The site posed a mixed chemical problem: a binder had to cover small hydrophobic side chains on a loop and its flanking strands while accommodating the arginines and acidic residues beside them. The target was a DUF4440 domain-containing protein from Burkholderiaceae. All structures and effects on binding were computed, not measured.

Target sequence: MQEDFQQAVEAIERVRCEATLGDDWTTLAQIFSNELAFVHSTGYVHDKIGYLDFLRTRVKTLRISRPASPTCKIMRGGVLVFGPIDQQMERRADAGIVNVSGWTTQLWTRNDNAWKLIHQQSTRRSE

Starting antibody Fv: VH: EVQLQESGPGLVKPSETLSLTCTVSGFSLTQYAVSWVRQPPGKGLEWLGVMSVGSRAAYNSVFKSRLTISKDNSKNQVSLKLSSVTAADTAVYYCARPGDEFDPRYYWGQGTLVTVSS VL: DIVLTQSPDSLAVSLGERATINCRASESLYADGINYLHWFQQKPGQPPKLLIYRASTRLSGIPDRFSGSGSRTDFTLTISSLQAEDVAVYYCHQSLNRPPTFGGGTKVEIK

Predicted complex (target, then binder):
Amino acid sequence: MQEDFQQAVEAIERVRCEATLGDDWTTLAQIFSNELAFVHSTGYVHDKIGYLDFLRTRVKTLRISRPASPTCKIMRGGVLVFGPIDQQMERRADAGIVNVSGWTTQLWTRNDNAWKLIHQQSTRRSE
Amino acid sequence: EVQLQESGPGLVKPSETLSLTCTVSGFSLTQYAVSWVRQPPGKGLEWLGVMSVGSRAAYNSVFKSRLTISKDNSKNQVSLKLSSVTAADTAVYYCARPGDEFDPRYYWGQGTLVTVSS
Amino acid sequence: DIVLTQSPDSLAVSLGERATINCRASESLYADGINYLHWFQQKPGQPPKLLIYRASTRLSGIPDRFSGSGSRTDFTLTISSLQAEDVAVYYCHQSLNRPPTFGGGTKVEIK
């Protein structure tokens, strides 16, 4: 059970990253909980609709990767995922580059055999 | 240190093509976009277009039919071509690197004056 | 296109006095908790230099006599005590929508 949940969440996080790169809004909408809170490394917070609009209209993700495998902690009610992330985005208005080397803390919950991202917290990584 | 420098002919005849090169140093064109902005003498700044990291250009619609921006990553160069020029295209032409989330500073070239005259 | 209208077109201010420059946008520049409005200074023969970004944040190294305020469509650049080196043309600039646009400029002189 513990190893099965870890493998499932690692797989869906890979799908989230691939969907973000590919502008696959349908897949992202299926992955995101309607109660999503997405906290950017700048401190700005989006809900699900706001974050999807942000990805659609404000930035284009050029690269997204996890430089190391995240740590997973299985808890009552979900899976907490912690690890490093590297992202490069381009602002759609002026093509300005946004580079983020960060830590993410994610909470994934399971509803009716579907994993949903309900929270992502991002902090800029100093190393 | 980040530097951008424009080069090209200072005089272009009407109806011909204005051609400029921006040579960059201190950063890679695979990591940052470069924009072109011009300033007619005594007037304000006009954004012309941008060359993205992914090698896709985007243009101000006013200039789109006459404007081509291209790059050569290995030479650290971004090129501007504006066809069918008139006296209205006389301006100082700048290339610039827009700021990013953690360094908001815009980096500009010194600019090069292009005069369209017969 | 988002039009930025600056006022006044020119401004003469005595040394040590306050200079105030206004910028009005044809559409709101507020999105995602940010006002995408920036202020540049341009001295004769030089490229523009960023002073204030996101309406109110002073770039590192810019003197604290420069401040920005406002939100959505109405923005202000203030020079609290004009110095001789502040003689320049000042531009507002929006980065919310393509094409990014500039205001018409405000020329600040000593009088």

HC and LC mark the binder's heavy and light chains, each numbered sequentially. Initially, HC A33, V50 and V53 covered the target's A95, L62 and I97, and the HC G99 backbone hydrogen-bonded to target R91. LC D32, Y36 and L96 surrounded target R58. Each design was made from the best so far, termed the baseline, and compared with it.

Design 1, HC F102W + LC R98W, was a far poorer predicted binder. HC F102 had rested against target N99 and R124, while LC R98 had hydrogen-bonded to the backbone of target R92 and A93. Losing those bonds may have mattered, but the variant had no reliable pose to inspect.

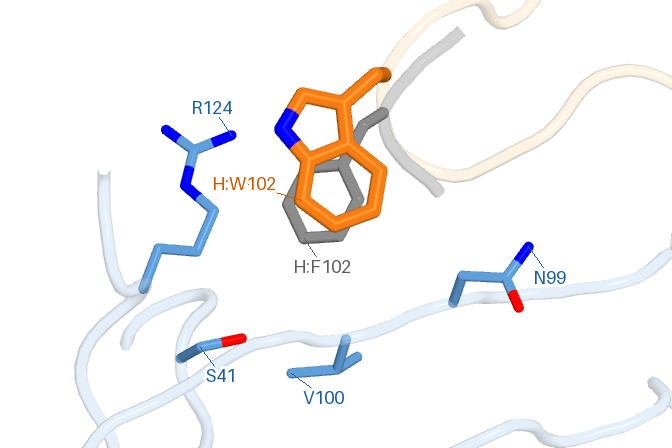
HC F102W near target N99, V100 and R124, with the old side chain gray, the new one orange and target residues blue. Here and below, any dashes link polar atoms that lie close in one sampled model; some don't hold up in repeat predictions, and the text doesn't count them.

With HC V53W + LC N97I, design 2 showed a large predicted loss. HC V53 had lain against target L62 and I97, whereas LC N97 only grazed target R58 and A93. Tryptophan may have been too bulky for that hydrophobic patch, although the new binding geometry was uncertain.

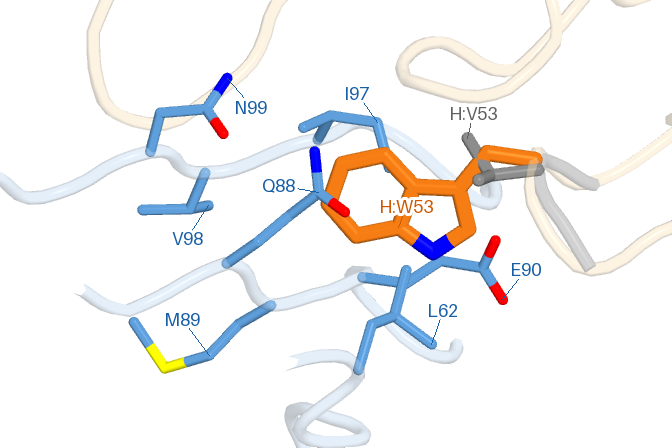
HC V53W overlaid on the earlier pose, near target L62, E90 and I97.

In design 3, HC D100Y + HC F102L weakened predicted binding. The mutations replaced an aspartate skimming target R91, I97 and N99, and the ring beside target R124. The variant could not be placed with confidence, leaving the cause unresolved.

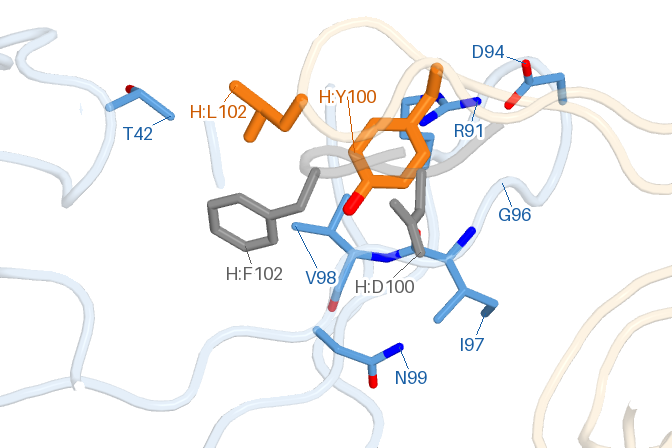
HC D100Y + HC F102L overlaid on the earlier pose, near target R91, I97 and N99.

Design 4 carried LC Y36S + LC L96W and was less likely to bind, by the model. Both original side chains had leaned on target R58. Disturbed packing around that arginine was plausible, but no dependable pose confirmed it.

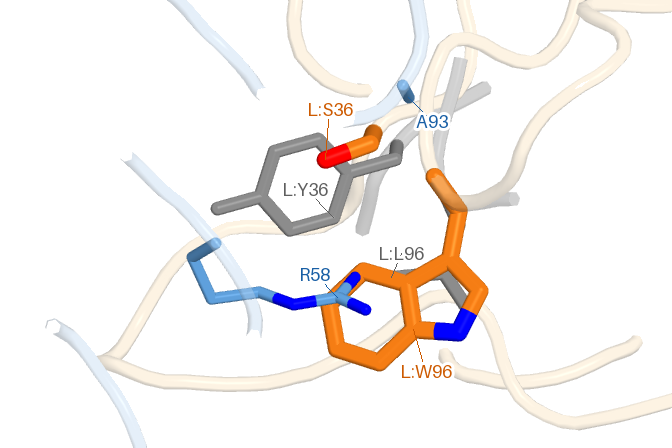
LC Y36S + LC L96W with target R58 and A93.

After LC Y36N + LC P100K in design 5, the modelled interface deteriorated sharply. LC Y36 had contacted target R58, and LC P100 had sat against target D94. Lysine could in principle pair with that aspartate, but replacing proline can also loosen a loop, and no convincing complex emerged.

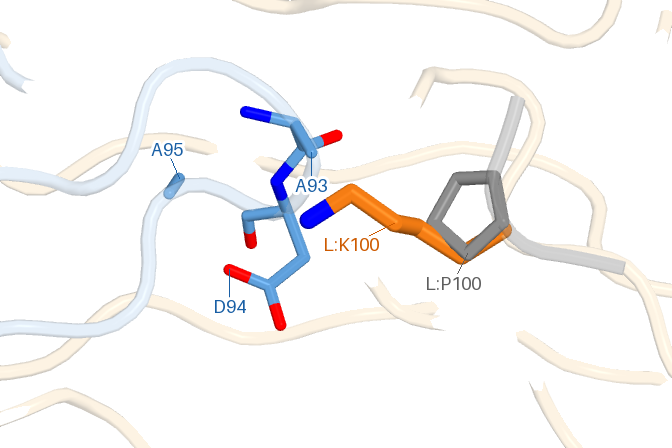
LC P100K overlaid on the earlier pose, beside target A93, D94 and A95.

Design 6, HC V53I + LC L96Y, gave a predicted gain and became the baseline. HC I53 kept the contact with target I97, though not with L62 in this model. LC Y96 retained packing against target R58 and added a backbone hydrogen bond to it. That bond or the modestly larger HC side chain may have helped; neither mutation was tested alone.

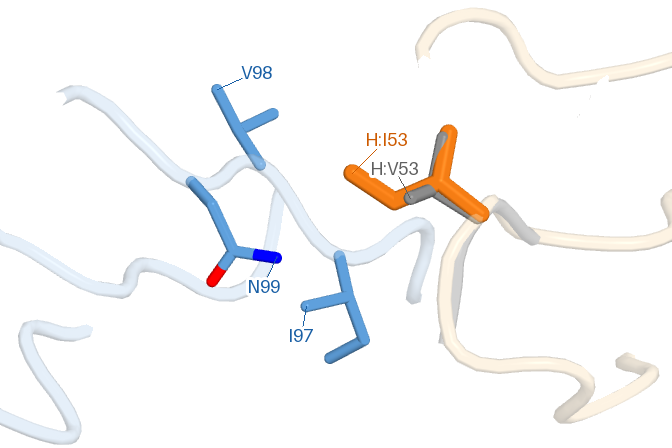
HC V53I near target I97, V98 and N99, with the old binder overlaid on the new pose.

HC Q31S + HC F102T made design 7 a better predicted binder, and both mutations were carried forward. HC S31 brushed target I97, where glutamine had made no stable contact. HC T102 gave up the phenylalanine's packing, by then against target V100, while LC D32 gained contact with target Y44. The local contacts did not readily explain the gain, but the ring at HC 102 was evidently dispensable.

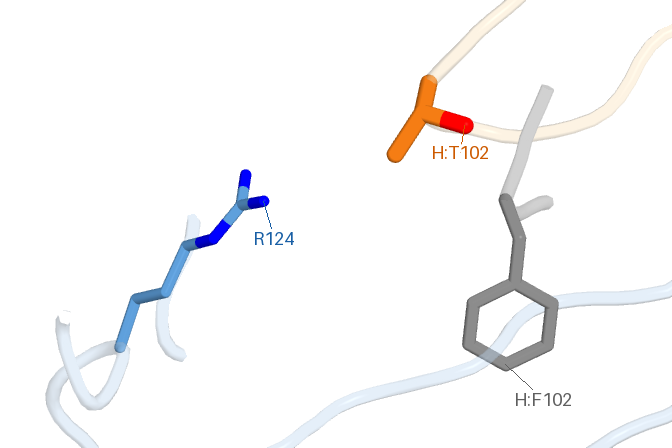
HC F102T near target R124, with the old binder overlaid on the new pose.

In design 8, HC S52G + LC Y36R left predicted binding about the same, and design 7 remained the baseline. HC 52 stayed at the fringe of target E90. LC R36 replaced a now marginal tyrosine contact with a positive charge near target R58, a potential repulsion that carried no evident net cost.

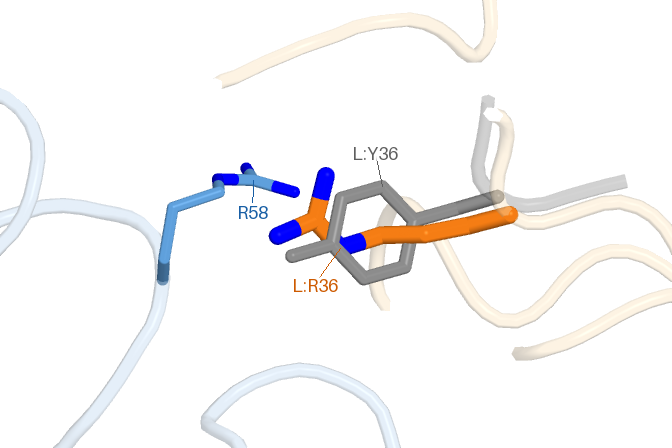
LC Y36R beside target R58.

Design 9 introduced LC Y30H + LC G33R, and predicted binding was much weaker. Both original residues had lightly touched target Y44; LC H30 lost that contact, while LC R33 packed against the ring. These changes hardly explained so large a loss, although removing glycine may have strained the LC loop.

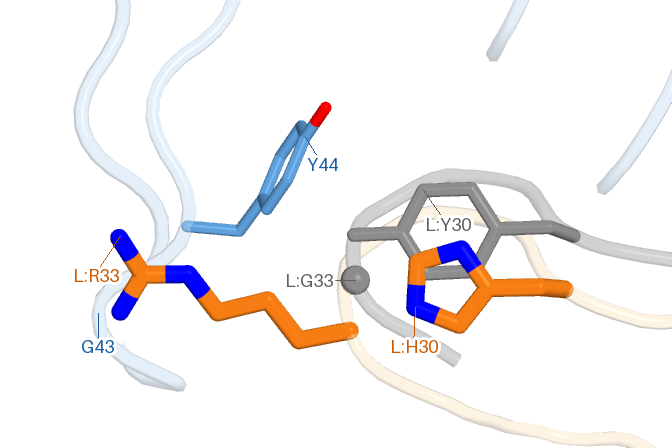
LC Y30H + LC G33R with target G43 and Y44.

HC V50T + LC G33S, design 10, produced a predicted loss. HC T50 exchanged packing on target A95 for packing and a hydrogen bond with D94, and LC S33 formed a backbone hydrogen bond to target Y44. The pose shifted, adding contacts elsewhere but separating HC A33, I53 and G99 from target A95, L62 and R91, respectively. The new contacts apparently did not repay those lost.

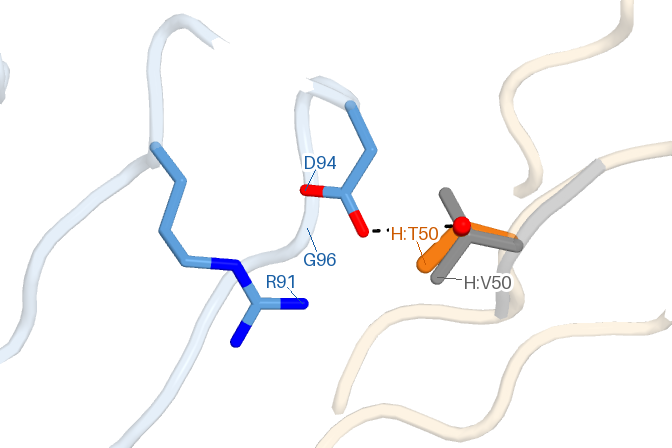
HC V50T near target R91, D94 and G96, with the old binder overlaid on the new pose.

With HC P98V + HC D100S, the modelled interface improved, making design 11 the baseline. Glancing contacts gave way to packing of HC V98 against target D94 and HC S100 against target I97. HC E101 gained a backbone-to-backbone hydrogen bond with target I97, suggesting that the HC loop now fitted the strand more closely. LC Y36 also regained packing against target R58, although LC R98 lost its packing on target A93 and LC R54 approached the like-charged target R91.

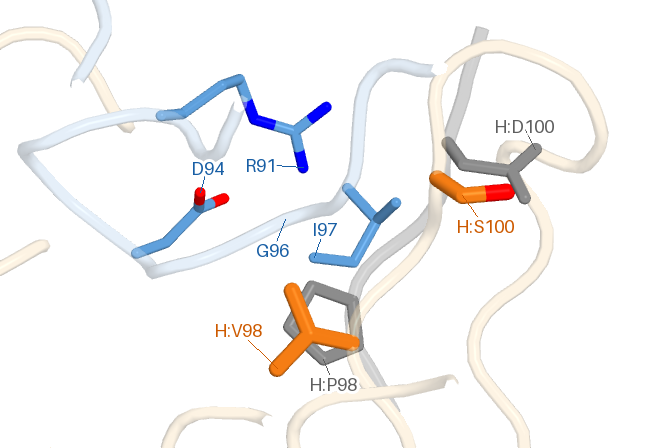
HC P98V + HC D100S with target R91, D94, G96 and I97.

Design 12, HC A58F + LC Y36D, was about as likely to bind as the baseline, by the model, and was not retained. HC F58 just reached target E90, and LC D36 only grazed target R58 despite its opposite charge. A salt bridge formed between HC E101 and target R91 while another broke between HC R56 and target E90, so gains and losses may have cancelled.

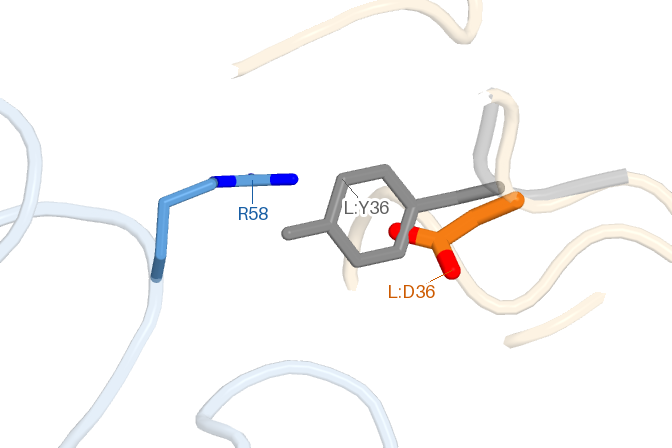
LC Y36D beside target R58.

In design 13, HC S52Y + LC D32L caused a large predicted loss. HC Y52 turned faint contacts with target E90 and A95 into packing and hydrogen-bonded to the target R92 backbone. LC L32 added target H46 to the aspartate's contacts with Y44 and F54, but LC Y36 lost its packing on target R58. Removing the negative charge near that arginine may have outweighed the added contacts, though the mutations were not separated.

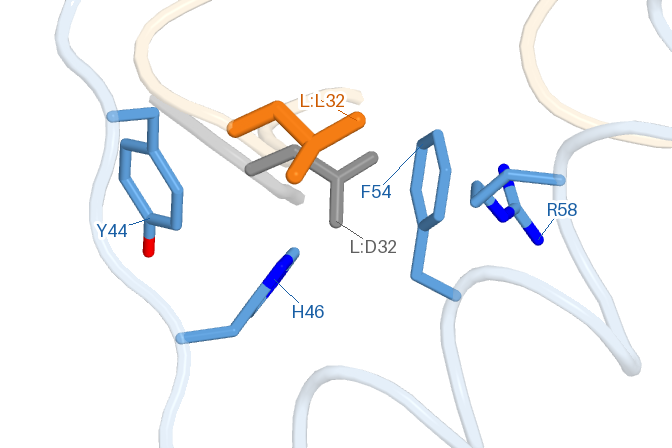
LC D32L among target Y44, H46, F54 and R58.

Design 14 combined HC G99R + HC S100N and was a poorer predicted binder. HC N100 still lay against target I97 and added a hydrogen bond to its backbone. HC R99 preserved the backbone bond to target R91 but brought a positive charge close to it. That repulsion, or the lost packing between LC D32 and target Y44, may have been responsible.

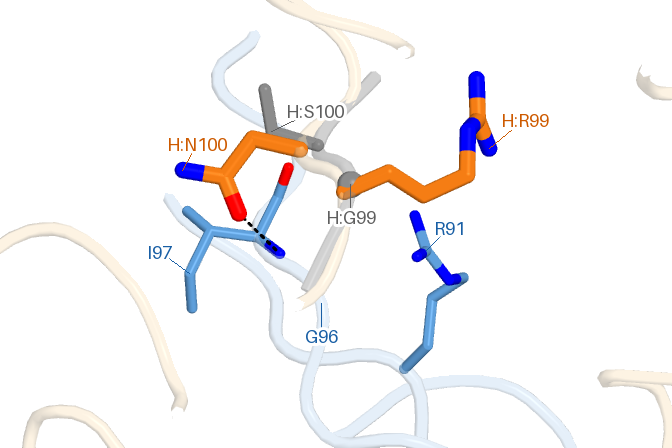
HC G99R + HC S100N with target R91, G96 and I97.

Design 11 was the best overall, a far better predicted binder than the starting antibody, with a confidently modelled interface. It carried HC Q31S + V53I + P98V + D100S + F102T and LC L96Y.

Final sequence: VH: EVQLQESGPGLVKPSETLSLTCTVSGFSLTSYAVSWVRQPPGKGLEWLGVMSIGSRAAYNSVFKSRLTISKDNSKNQVSLKLSSVTAADTAVYYCARVGSETDPRYYWGQGTLVTVSS VL: DIVLTQSPDSLAVSLGERATINCRASESLYADGINYLHWFQQKPGQPPKLLIYRASTRLSGIPDRFSGSGSRTDFTLTISSLQAEDVAVYYCHQSYNRPPTFGGGTKVEIK

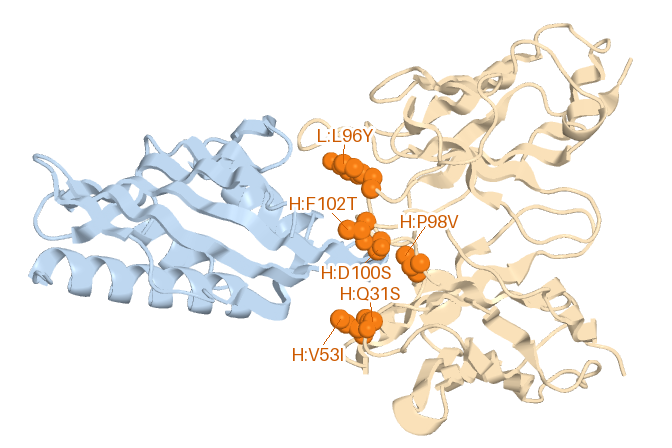
The final complex, with the target pale blue, the binder pale orange and side chains that differ from the start as orange spheres.

Overall, the predictions favored compact aliphatic side chains over the target's hydrophobic residues: HC A33 and V50 on A95, and HC I53 on L62 and I97. They also favored small residues at HC 98 to 100, alongside backbone hydrogen bonds from HC G99 and E101 to target R91 and I97. Target R58 was best served by tyrosine packing and hydrogen bonds, supplied by LC Y96, N97 and the more replaceable Y36, with LC D32 kept against target Y44 and F54. HC R56 paired with target E90, LC R98 bonded to the target R92 backbone, and LC P100 joined HC V98 on target D94.

Because mutations came in pairs, the features to avoid remained inferences: tryptophan at the interface positions tested, added positive charge at HC 99, a polar residue at HC 50, and replacement of LC D32, G33 or P100. The predictions favored preserving the existing fit over adding contacts at its expense.